Biochemist: What is the starting design, and how does it sit? It is an antibody Fv against a polyketide cyclase from Paracoccaceae.

Target: MRQRPHCNNHVTPDAKDAKMIALPPAIVTYFAATHDAARHSFDTCFAPSAVVQDEARTHRGLAEIKAWHIAANAPVSAVVPLALREKAGRSIVTAKVSGSFKGSPATLDFSFAMDAGLITELEIT

Starting design: VH: QITLKESGPTLVKPTQTLTLTCTVSGFSLSDYKVHWIRQPPGKALEWLGVIYVAGKTEYNAAFMSRLTITKDNSKNQVVLTMNNMDPVDTATYYCARPRRGAFHFAYWGQGTLVTVSS VL: DIQMTQSPSSLSASVGDRVTITCKASQDIEDDVAWYQQKPGKAPKLLIYDASKRATGVPDRFSGSGYGTDFTFTISSLQPEDIATYFCQQDLEYPFTFGQGTKLEIK

Folding the sequences together gives this model.
């Protein structure tokens, strides 16, 4: 059984299980694009025919996904991954999302399906 | 108004290939994944596999050597193909769909009984 | 594969009785359990998900509890229409697996 690396944090989490987690490389690349959302990094982490499902809408292929991310990310100032959970063929990242949008901060689940190291589907709930 | 319906042969001879079609209504296959599940008479349900929105599949390892799931979004059809049928494959076959973001099955087809017999 | 072992295999009770069915997972599955009702010749109907949450439209006499490996499904006051087979499912990992079922009869 493979254990996840621990990240040293200047604040040791209490019993509420806030922990630093290693994310798959494509998911790291996805979250790193928050300041450069429409840029080339999505060409390296998404499969060409990938889909993103957010707010009951489906965005298909890289062009639509980039356009969606520009709009969705515009009010966002921070995304902090809190947990990674593997379930039914998906990597589910729970993250705290902060920004200028109503209801900030929000805790959201980012559910990734992967193939050959690339994101094939992302559902945000 | 969400429906799934299985169709195909009800009797198959041993060694033949089974092809079943799940026709969906009230939602788009370009937005939702669909699973196949079977139930041998008087026995527990067995999960067979899933086809994802973008077309990726996952199969139960016990069946994957003889199982293929495909779909045609424009026809609202998901197709199960199972090779080399055996009498132990006699079961009611279901297609099913979870709610968005879920993994348990809120929507089921009526099921179709497939008997494998000489 | 995660195995789901359900007990009892059959159960007979009177209208108004409290009915309890258990399901044991072969490994820790957190709260990733669903419970279904199945009547003869019909598809399963989802009653409970995430171990304890009722699906839409399910009467509140149906409940579930548990975490880890041991799960309980309860009908607080049995009604005549509750005659069915009940079974659990884990939805943590593929292949999804199901309990063998509990056939519930009314005396």
């Amino acid at each position: 059984m493979r254990q996840r690396p621990h990240c040293n944090n200047h604040v040791t989490p209490d019993a509420k299980d806030a922990k630093m987690i290693a994310l798959p490389p494509a998911i790291v690349t996805y979250f790193a694009a928050t300041h450069d959302a429409a840029r080339h990094s999505f060409d390296t982490c998404f499969a060409p025919s990938a889909v993103v499902q957010d707010e009951a809408r489906t965005h298909r292929g890289l062009a639509e996904i980039k356009a969606w991310h520009i709009a969705a990310n515009a009010p966002v100032s921070a995304v902090v991954p809190l947990a990674l959970r593997e379930k039914a063929g998906r990597s589910i990242v729970t993250a705290k999302v902060s920004g200028s949008f109503k209801g900030s901060p929000a805790t959201l689940d980012f559910s990734f399906a992967m193939d050959a190291g690339l994101i094939t589907e992302l559902e945000i709930t | 108004q969400i429906t799934l319906k299985e169709s195909g042969p009800t009797l198959v001879k041993p060694t033949q290939t089974l092809t079943l079609t799940c026709t969906v209504s009230g939602f788009s296959l370009s937005d939702y994944k669909v699973h196949w599940i079977r139930q041998p008479p008087g026995k527990a349900l067995e999960w067979l596999g899933v086809i994802y929105v973008a077309g990726k599949t996952e199969y139960n390892a016990a069946f994957m050597s003889r199982l293929t799931i495909t779909k045609d979004n424009s026809k609202n059809q998901v197709v199960l193909t199972m090779n080399n049928m055996d009498p132990v494959d006699t079961a009611t076959y279901y297609c099913a769909r979870p709610r968005r973001g879920a993994f348990h099955f809120a929507y089921w087809g009526q099921g179709t009984l497939v008997t494998v017999s000489s | 594969d995660i195995q789901m072992t359900q007990s009892p295999s059959s159960l007979s009770a009177s209208v108004g009785d409290r009915v309890t069915i258990t399901c044991k997972a072969s490994q820790d599955i957190e709260d990733d359990v669903a419970w279904y009702q199945q009547k003869p010749g019909k598809a399963p109907k989802l009653l409970i998900y995430d171990a304890s949450k009722r699906a839409t439209g399910v009467p509140d006499r149906f409940s579930g509890s548990g975490y880890g490996t041991d799960f309980t499904f309860t009908i607080s006051s049995l009604q005549p229409e509750d005659i069915a087979t009940y079974f659990c499912q884990q939805d943590l990992e593929y292949p999804f697996t199901f309990g063998q079922g509990t056939k519930l009869e009314i005396k």

Structural biologist: All structures and binding effects here are predicted, not measured. Numbering is sequential along each chain; HC and LC mark heavy- and light-chain residues, and unprefixed residues are the target's.

The heavy chain lies against target strands. HC D31 forms a salt bridge with R60, while the backbone hydrogen-bonds to E121 at HC V53 and HC A54, and to E123 at HC G101. HC Y52, HC F103 and the third light-chain loop surround A88. Nearby, LC E30, LC D32 and LC D91 meet a basic patch formed by R85 and K87.

Biochemist: Would a candidate with HC Y52T and LC D91N bind more weakly than the starting design, or more strongly?

Structural biologist: Far more weakly, the prediction says. The substitutions remove the ring lying against A113 and E121 and the charge paired with K87. No reliable pose emerges, so either loss could be responsible.

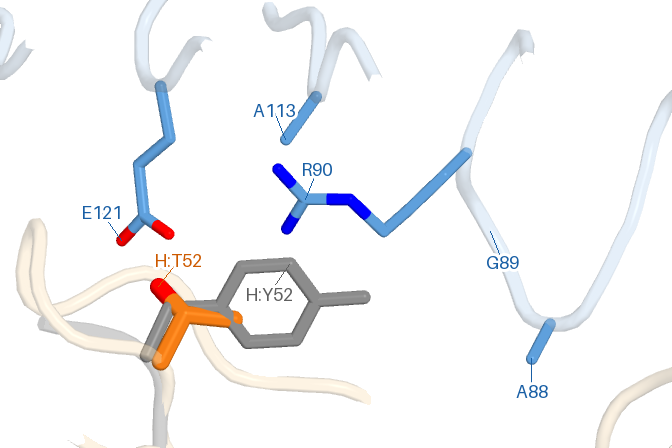
HC Y52T overlaid on the earlier pose near A88, A113 and E121, with the old side chain gray, the new orange and target residues blue. The close-ups each come from a single predicted structure, whose polar contacts are dashed; the text follows the consensus of the predictions, so the two can differ.

Biochemist: True or false: HC S30G with LC E30D would outperform the starting design.

Structural biologist: True, as predicted, and it becomes the incumbent. Glycine gives up serine's side-chain hydrogen bond to R60 but keeps the backbone one. The shorter LC D30 trades a salt bridge with R85 for packing and a salt bridge with R4. Either substitution could supply the gain.

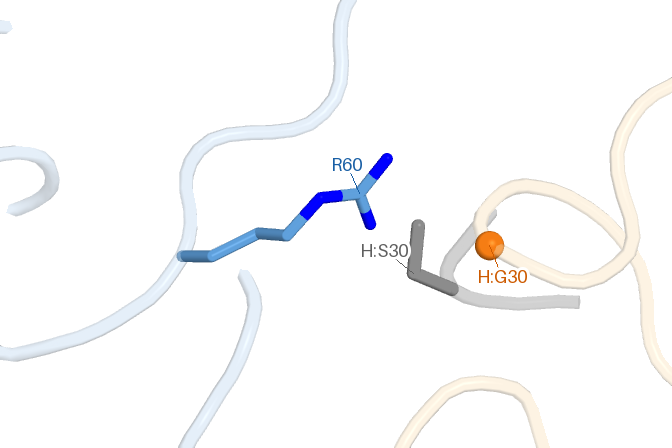
HC S30G beside R60.

Biochemist: How does HC K56N with HC R100K compare with that incumbent?

Structural biologist: It probably underperforms. HC N56 loses lysine's hydrogen bond to the M114 backbone and only grazes E121. HC K100 still rests against E123, but without arginine's salt bridge there or its hydrogen bonds to the Q53 and I124 backbones. Both replacements may lack the reach.

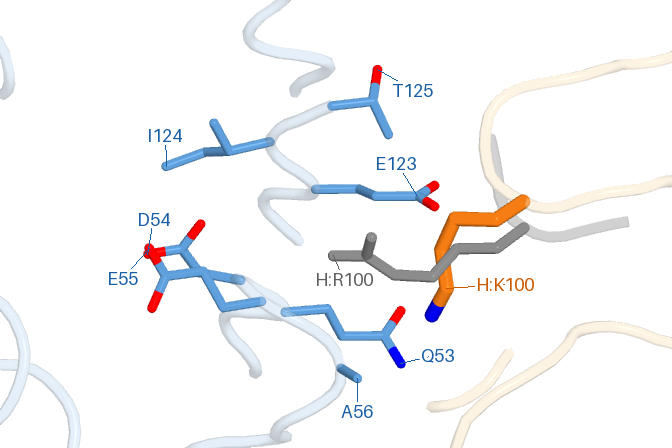
HC R100K near Q53, E123 and I124.

Biochemist: Would LC D30Q with LC L92T weaken binding or strengthen it?

Structural biologist: Weaken it, by prediction. Neutral LC Q30 loses the R4 salt bridge and merely brushes R85. LC T92 retains the backbone hydrogen bond with A88, but not leucine's packing against K87.

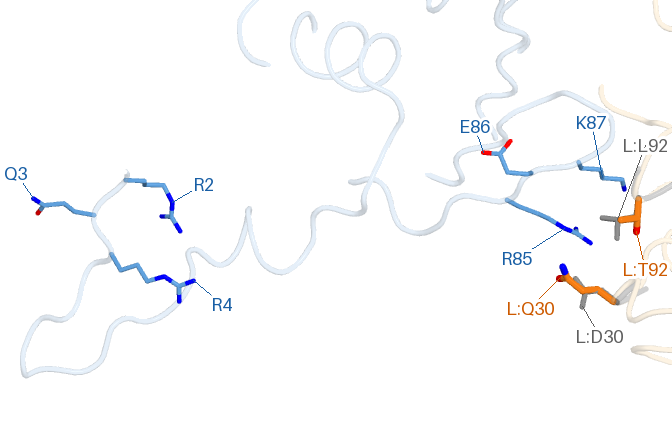
LC L92T and LC D30Q with R4, R85 and K87.

Biochemist: True or false: HC D31Q with HC G101H would beat the incumbent.

Structural biologist: False; it is expected to fall far short. HC Q31 reaches the A56 backbone but forfeits the R60 salt bridge and T58 hydrogen bond. HC H101 contacts E123 and T125, replacing glycine's backbone hydrogen bond to E123 with a side-chain one. The new contacts apparently cannot repay the losses.

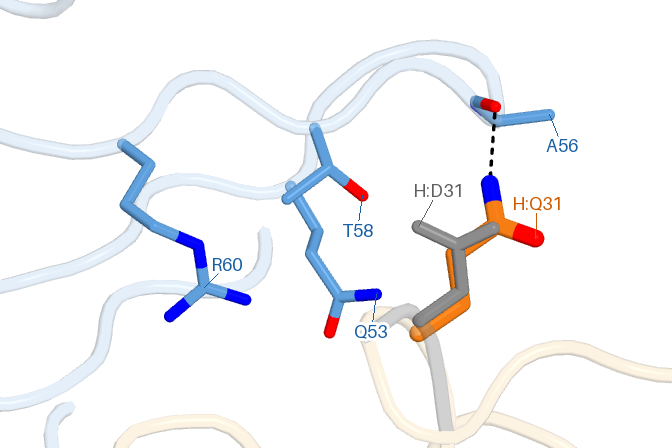
HC D31Q among Q53, A56, T58 and R60.

Biochemist: Evaluate LC D30Y with LC Y94I against the incumbent.

Structural biologist: It probably underperforms by a wide margin. LC Y30 gives up the pairing with R4 and hardly reaches R85, while LC I94 still touches A88. Farther away, HC D31 loses its R60 salt bridge and HC Y52 its A113 contact, suggesting a disturbance across the interface.

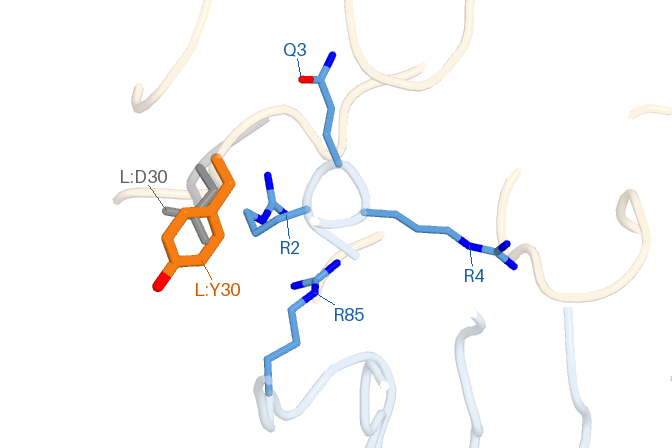
LC D30Y near R4 and R85.

Biochemist: Would HC A106D with LC F96Y bind more weakly or more strongly?

Structural biologist: More strongly, as modelled, so both join the incumbent. HC 106 has no steady target contact before or after, and LC Y96 sits against A88 as phenylalanine does. HC K56 gains contact with D115, but the contacts do not clearly explain the improvement.

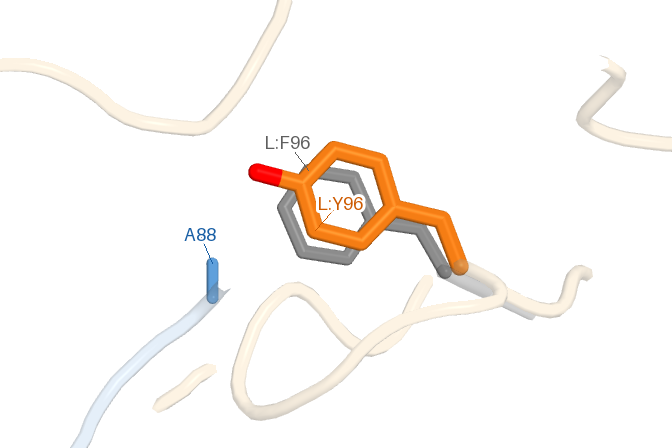
LC F96Y beside A88.

Biochemist: True or false: HC V53P with HC K56N would outperform this incumbent.

Structural biologist: False; predicted binding is much weaker. Proline has no backbone NH to donate, which fits the lost hydrogen bond to E121. Valine's packing against V51 goes too, and neighbouring HC A54 lets go of E121. HC N56 touches T120 instead of M114 and D115.

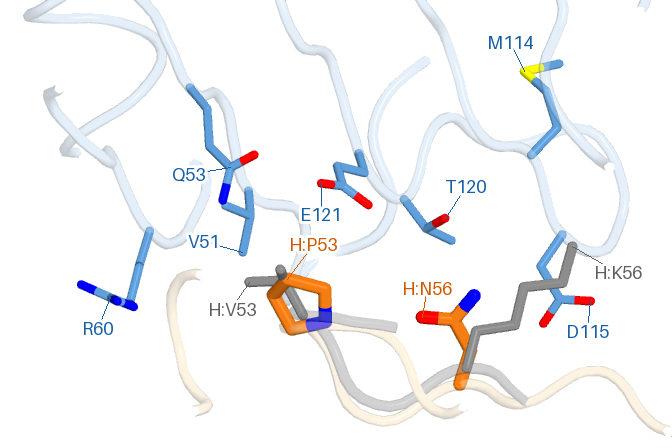
HC V53P and HC K56N with V51, M114, D115, T120 and E121.

Biochemist: How does a candidate with HC G101M and LC D91G fare?

Structural biologist: Probably far worse than the incumbent. Its placement is too uncertain to read new contacts. Methionine may crowd the backbone's approach to E123, and glycine at LC 91 cannot form the K87 salt bridge.

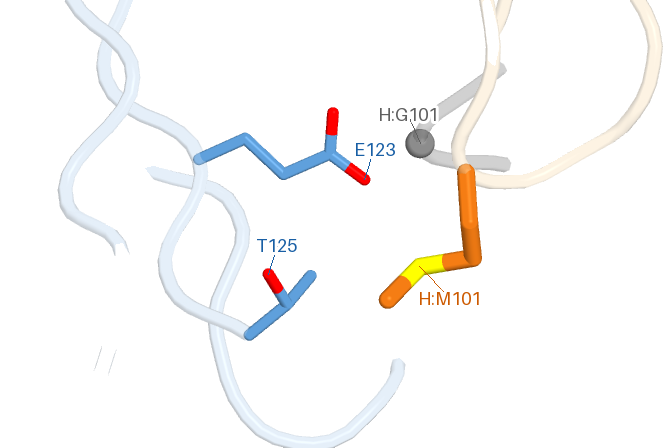
HC G101M overlaid on the earlier pose near E123 and T125.

Biochemist: Weaker or stronger with HC R100Q and HC G101E?

Structural biologist: Much weaker, by prediction. Glutamine loses arginine's salt bridge with E123, and HC E101, though touching T125, brings a negative charge beside that same acid in place of a backbone hydrogen bond. The pose shifts, plausibly because attraction turns into repulsion.

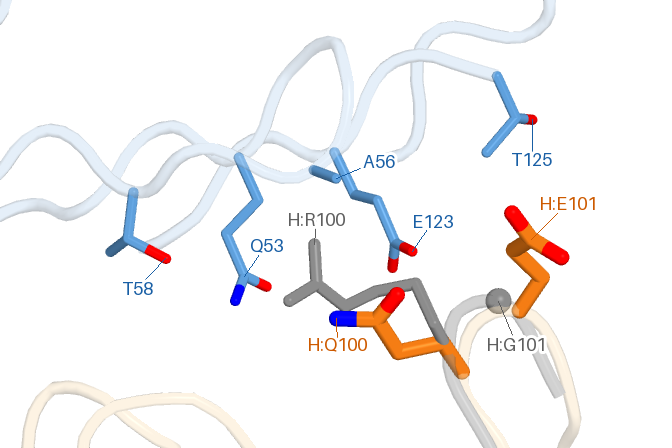
HC R100Q and HC G101E near Q53, E123 and T125.

Biochemist: True or false: HC V53T, HC R100K, LC D91F and LC L92D together would beat the incumbent.

Structural biologist: False; the candidate is expected to do far worse. The original residues engage V51, E121, E123, K87 and A88, so much of the interface changes at once. Removing the acid at LC 91 may matter, but without a dependable pose that is conjecture.

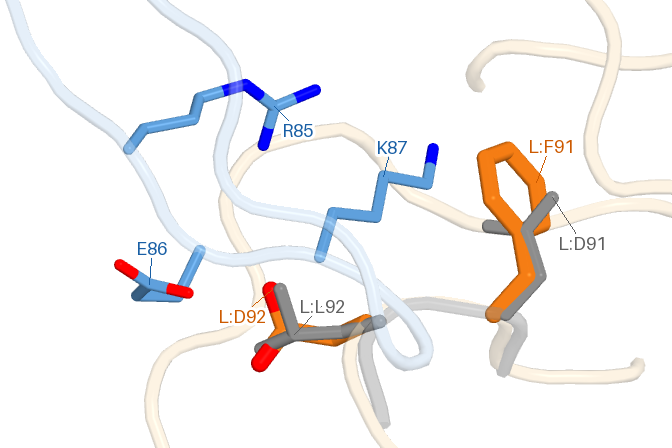
LC L92D and LC D91F overlaid on the earlier pose near R85, E86 and K87.

Biochemist: Evaluate HC A54K with LC Y94Q.

Structural biologist: It probably falls far below the incumbent. The antibody adopts a different pose, with HC K54 forming salt bridges to the target's D54 and E55, and LC Q94 losing tyrosine's hold on A88. Lysine may not fit where alanine nestles against V51 and E121. New salt bridges need not mean a better interface.

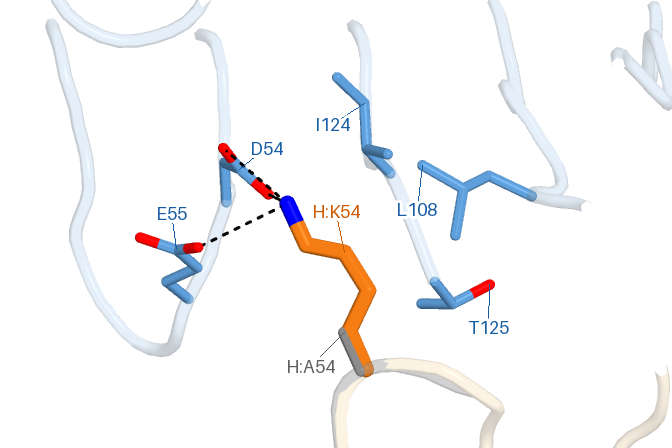
HC A54K near the target's D54, E55 and L108, with the old binder overlaid on the new pose.

Biochemist: Would HC K33S with LC D32W bind more weakly or more strongly?

Structural biologist: Far more weakly, as computed, and with no trustworthy pose. Serine removes a positive charge near R90, which might seem helpful, but bulky tryptophan replaces the acid bridging R85 and K87. That loss may outweigh any relief.

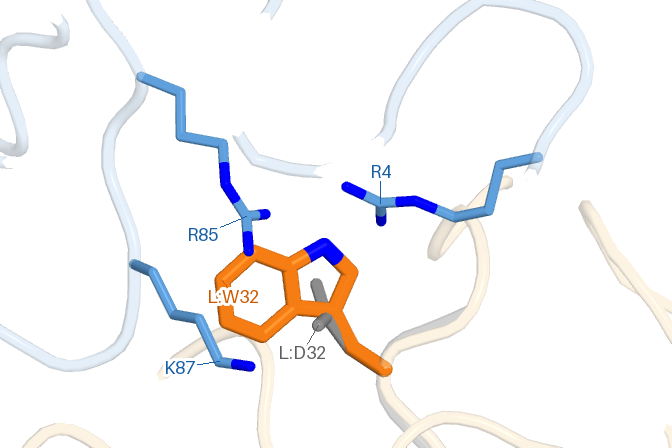
LC D32W overlaid on the earlier pose near R4, R85 and K87.

Biochemist: True or false: HC G101S with HC F103A would outperform the incumbent.

Structural biologist: False; it is predicted to underperform badly. Phenylalanine lies against K87, A88, R90 and I92, a surface alanine is probably too small to cover, and serine may disturb the backbone near E123. No clear pose is available to check either idea.

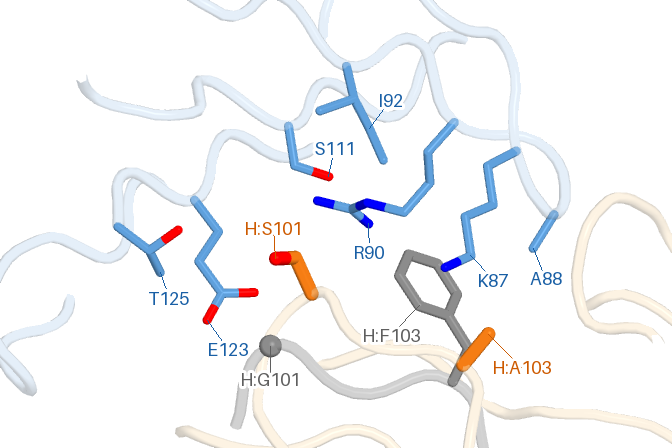
HC F103A and HC G101S with K87, A88, R90, I92 and E123.

Biochemist: How does a candidate with HC K33R, HC T57K, HC R99G and LC V33L compare?

Structural biologist: It probably outperforms the incumbent, and all four substitutions are kept. The contacts do not explain why. HC R33 still puts positive charge near R90, the other three positions have no steady target contact before or after, and LC D31 loses a salt bridge with R4. An effect on loop shape is possible.

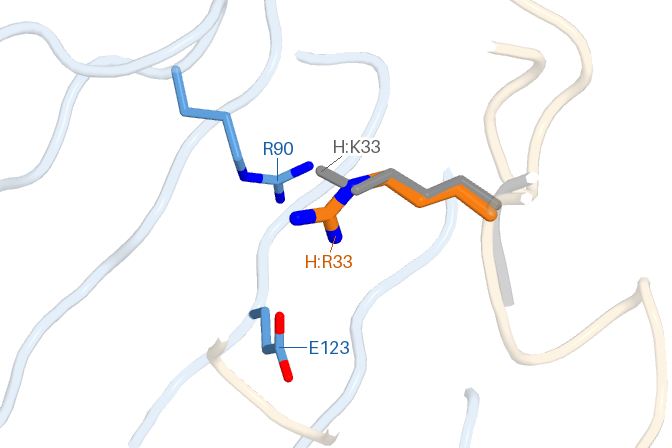
HC K33R near R90 and E123.

Biochemist: Which design is best overall?

Structural biologist: That one, predicted to bind far better than the start. It carries HC S30G, HC K33R, HC T57K, HC R99G, HC A106D, LC E30D, LC V33L and LC F96Y.

Final design: VH: QITLKESGPTLVKPTQTLTLTCTVSGFSLGDYRVHWIRQPPGKALEWLGVIYVAGKKEYNAAFMSRLTITKDNSKNQVVLTMNNMDPVDTATYYCARPGRGAFHFDYWGQGTLVTVSS VL: DIQMTQSPSSLSASVGDRVTITCKASQDIDDDLAWYQQKPGKAPKLLIYDASKRATGVPDRFSGSGYGTDFTFTISSLQPEDIATYFCQQDLEYPYTFGQGTKLEIK

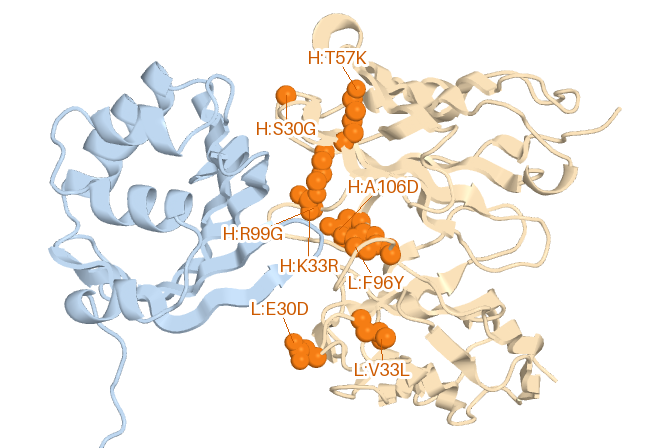
The whole final complex, with the target pale blue, the binder pale orange and side chains that differ from the start as orange spheres.

Biochemist: What does this target want from a binder?

Structural biologist: The final interface is modelled confidently, but substitutions always come in groups, so single-position preferences are inferences. The predictions favor acids facing basic residues: HC D31 at R60, LC D32 at R85 and K87, and LC D91 at K87. Around A88 they favor aromatic rings at HC 52, HC 103, LC 94 and LC 96, with LC L92 adding a backbone hydrogen bond.

At E121 and E123 they favor small residues that bond through the backbone, namely HC V53, HC A54 and HC G101, while the long HC K56 reaches M114. Candidates that replace HC R100 or LC D30 also fare worse, although neither residue shows a steady contact in the final complex.

The predictions disfavor neutralizing those acids, removing those rings, putting proline at HC 53, or adding bulk at HC 54 or HC 101, especially a negative charge beside E123. Every gain leaves this core essentially intact, through conservative substitutions or changes at and beyond its edge.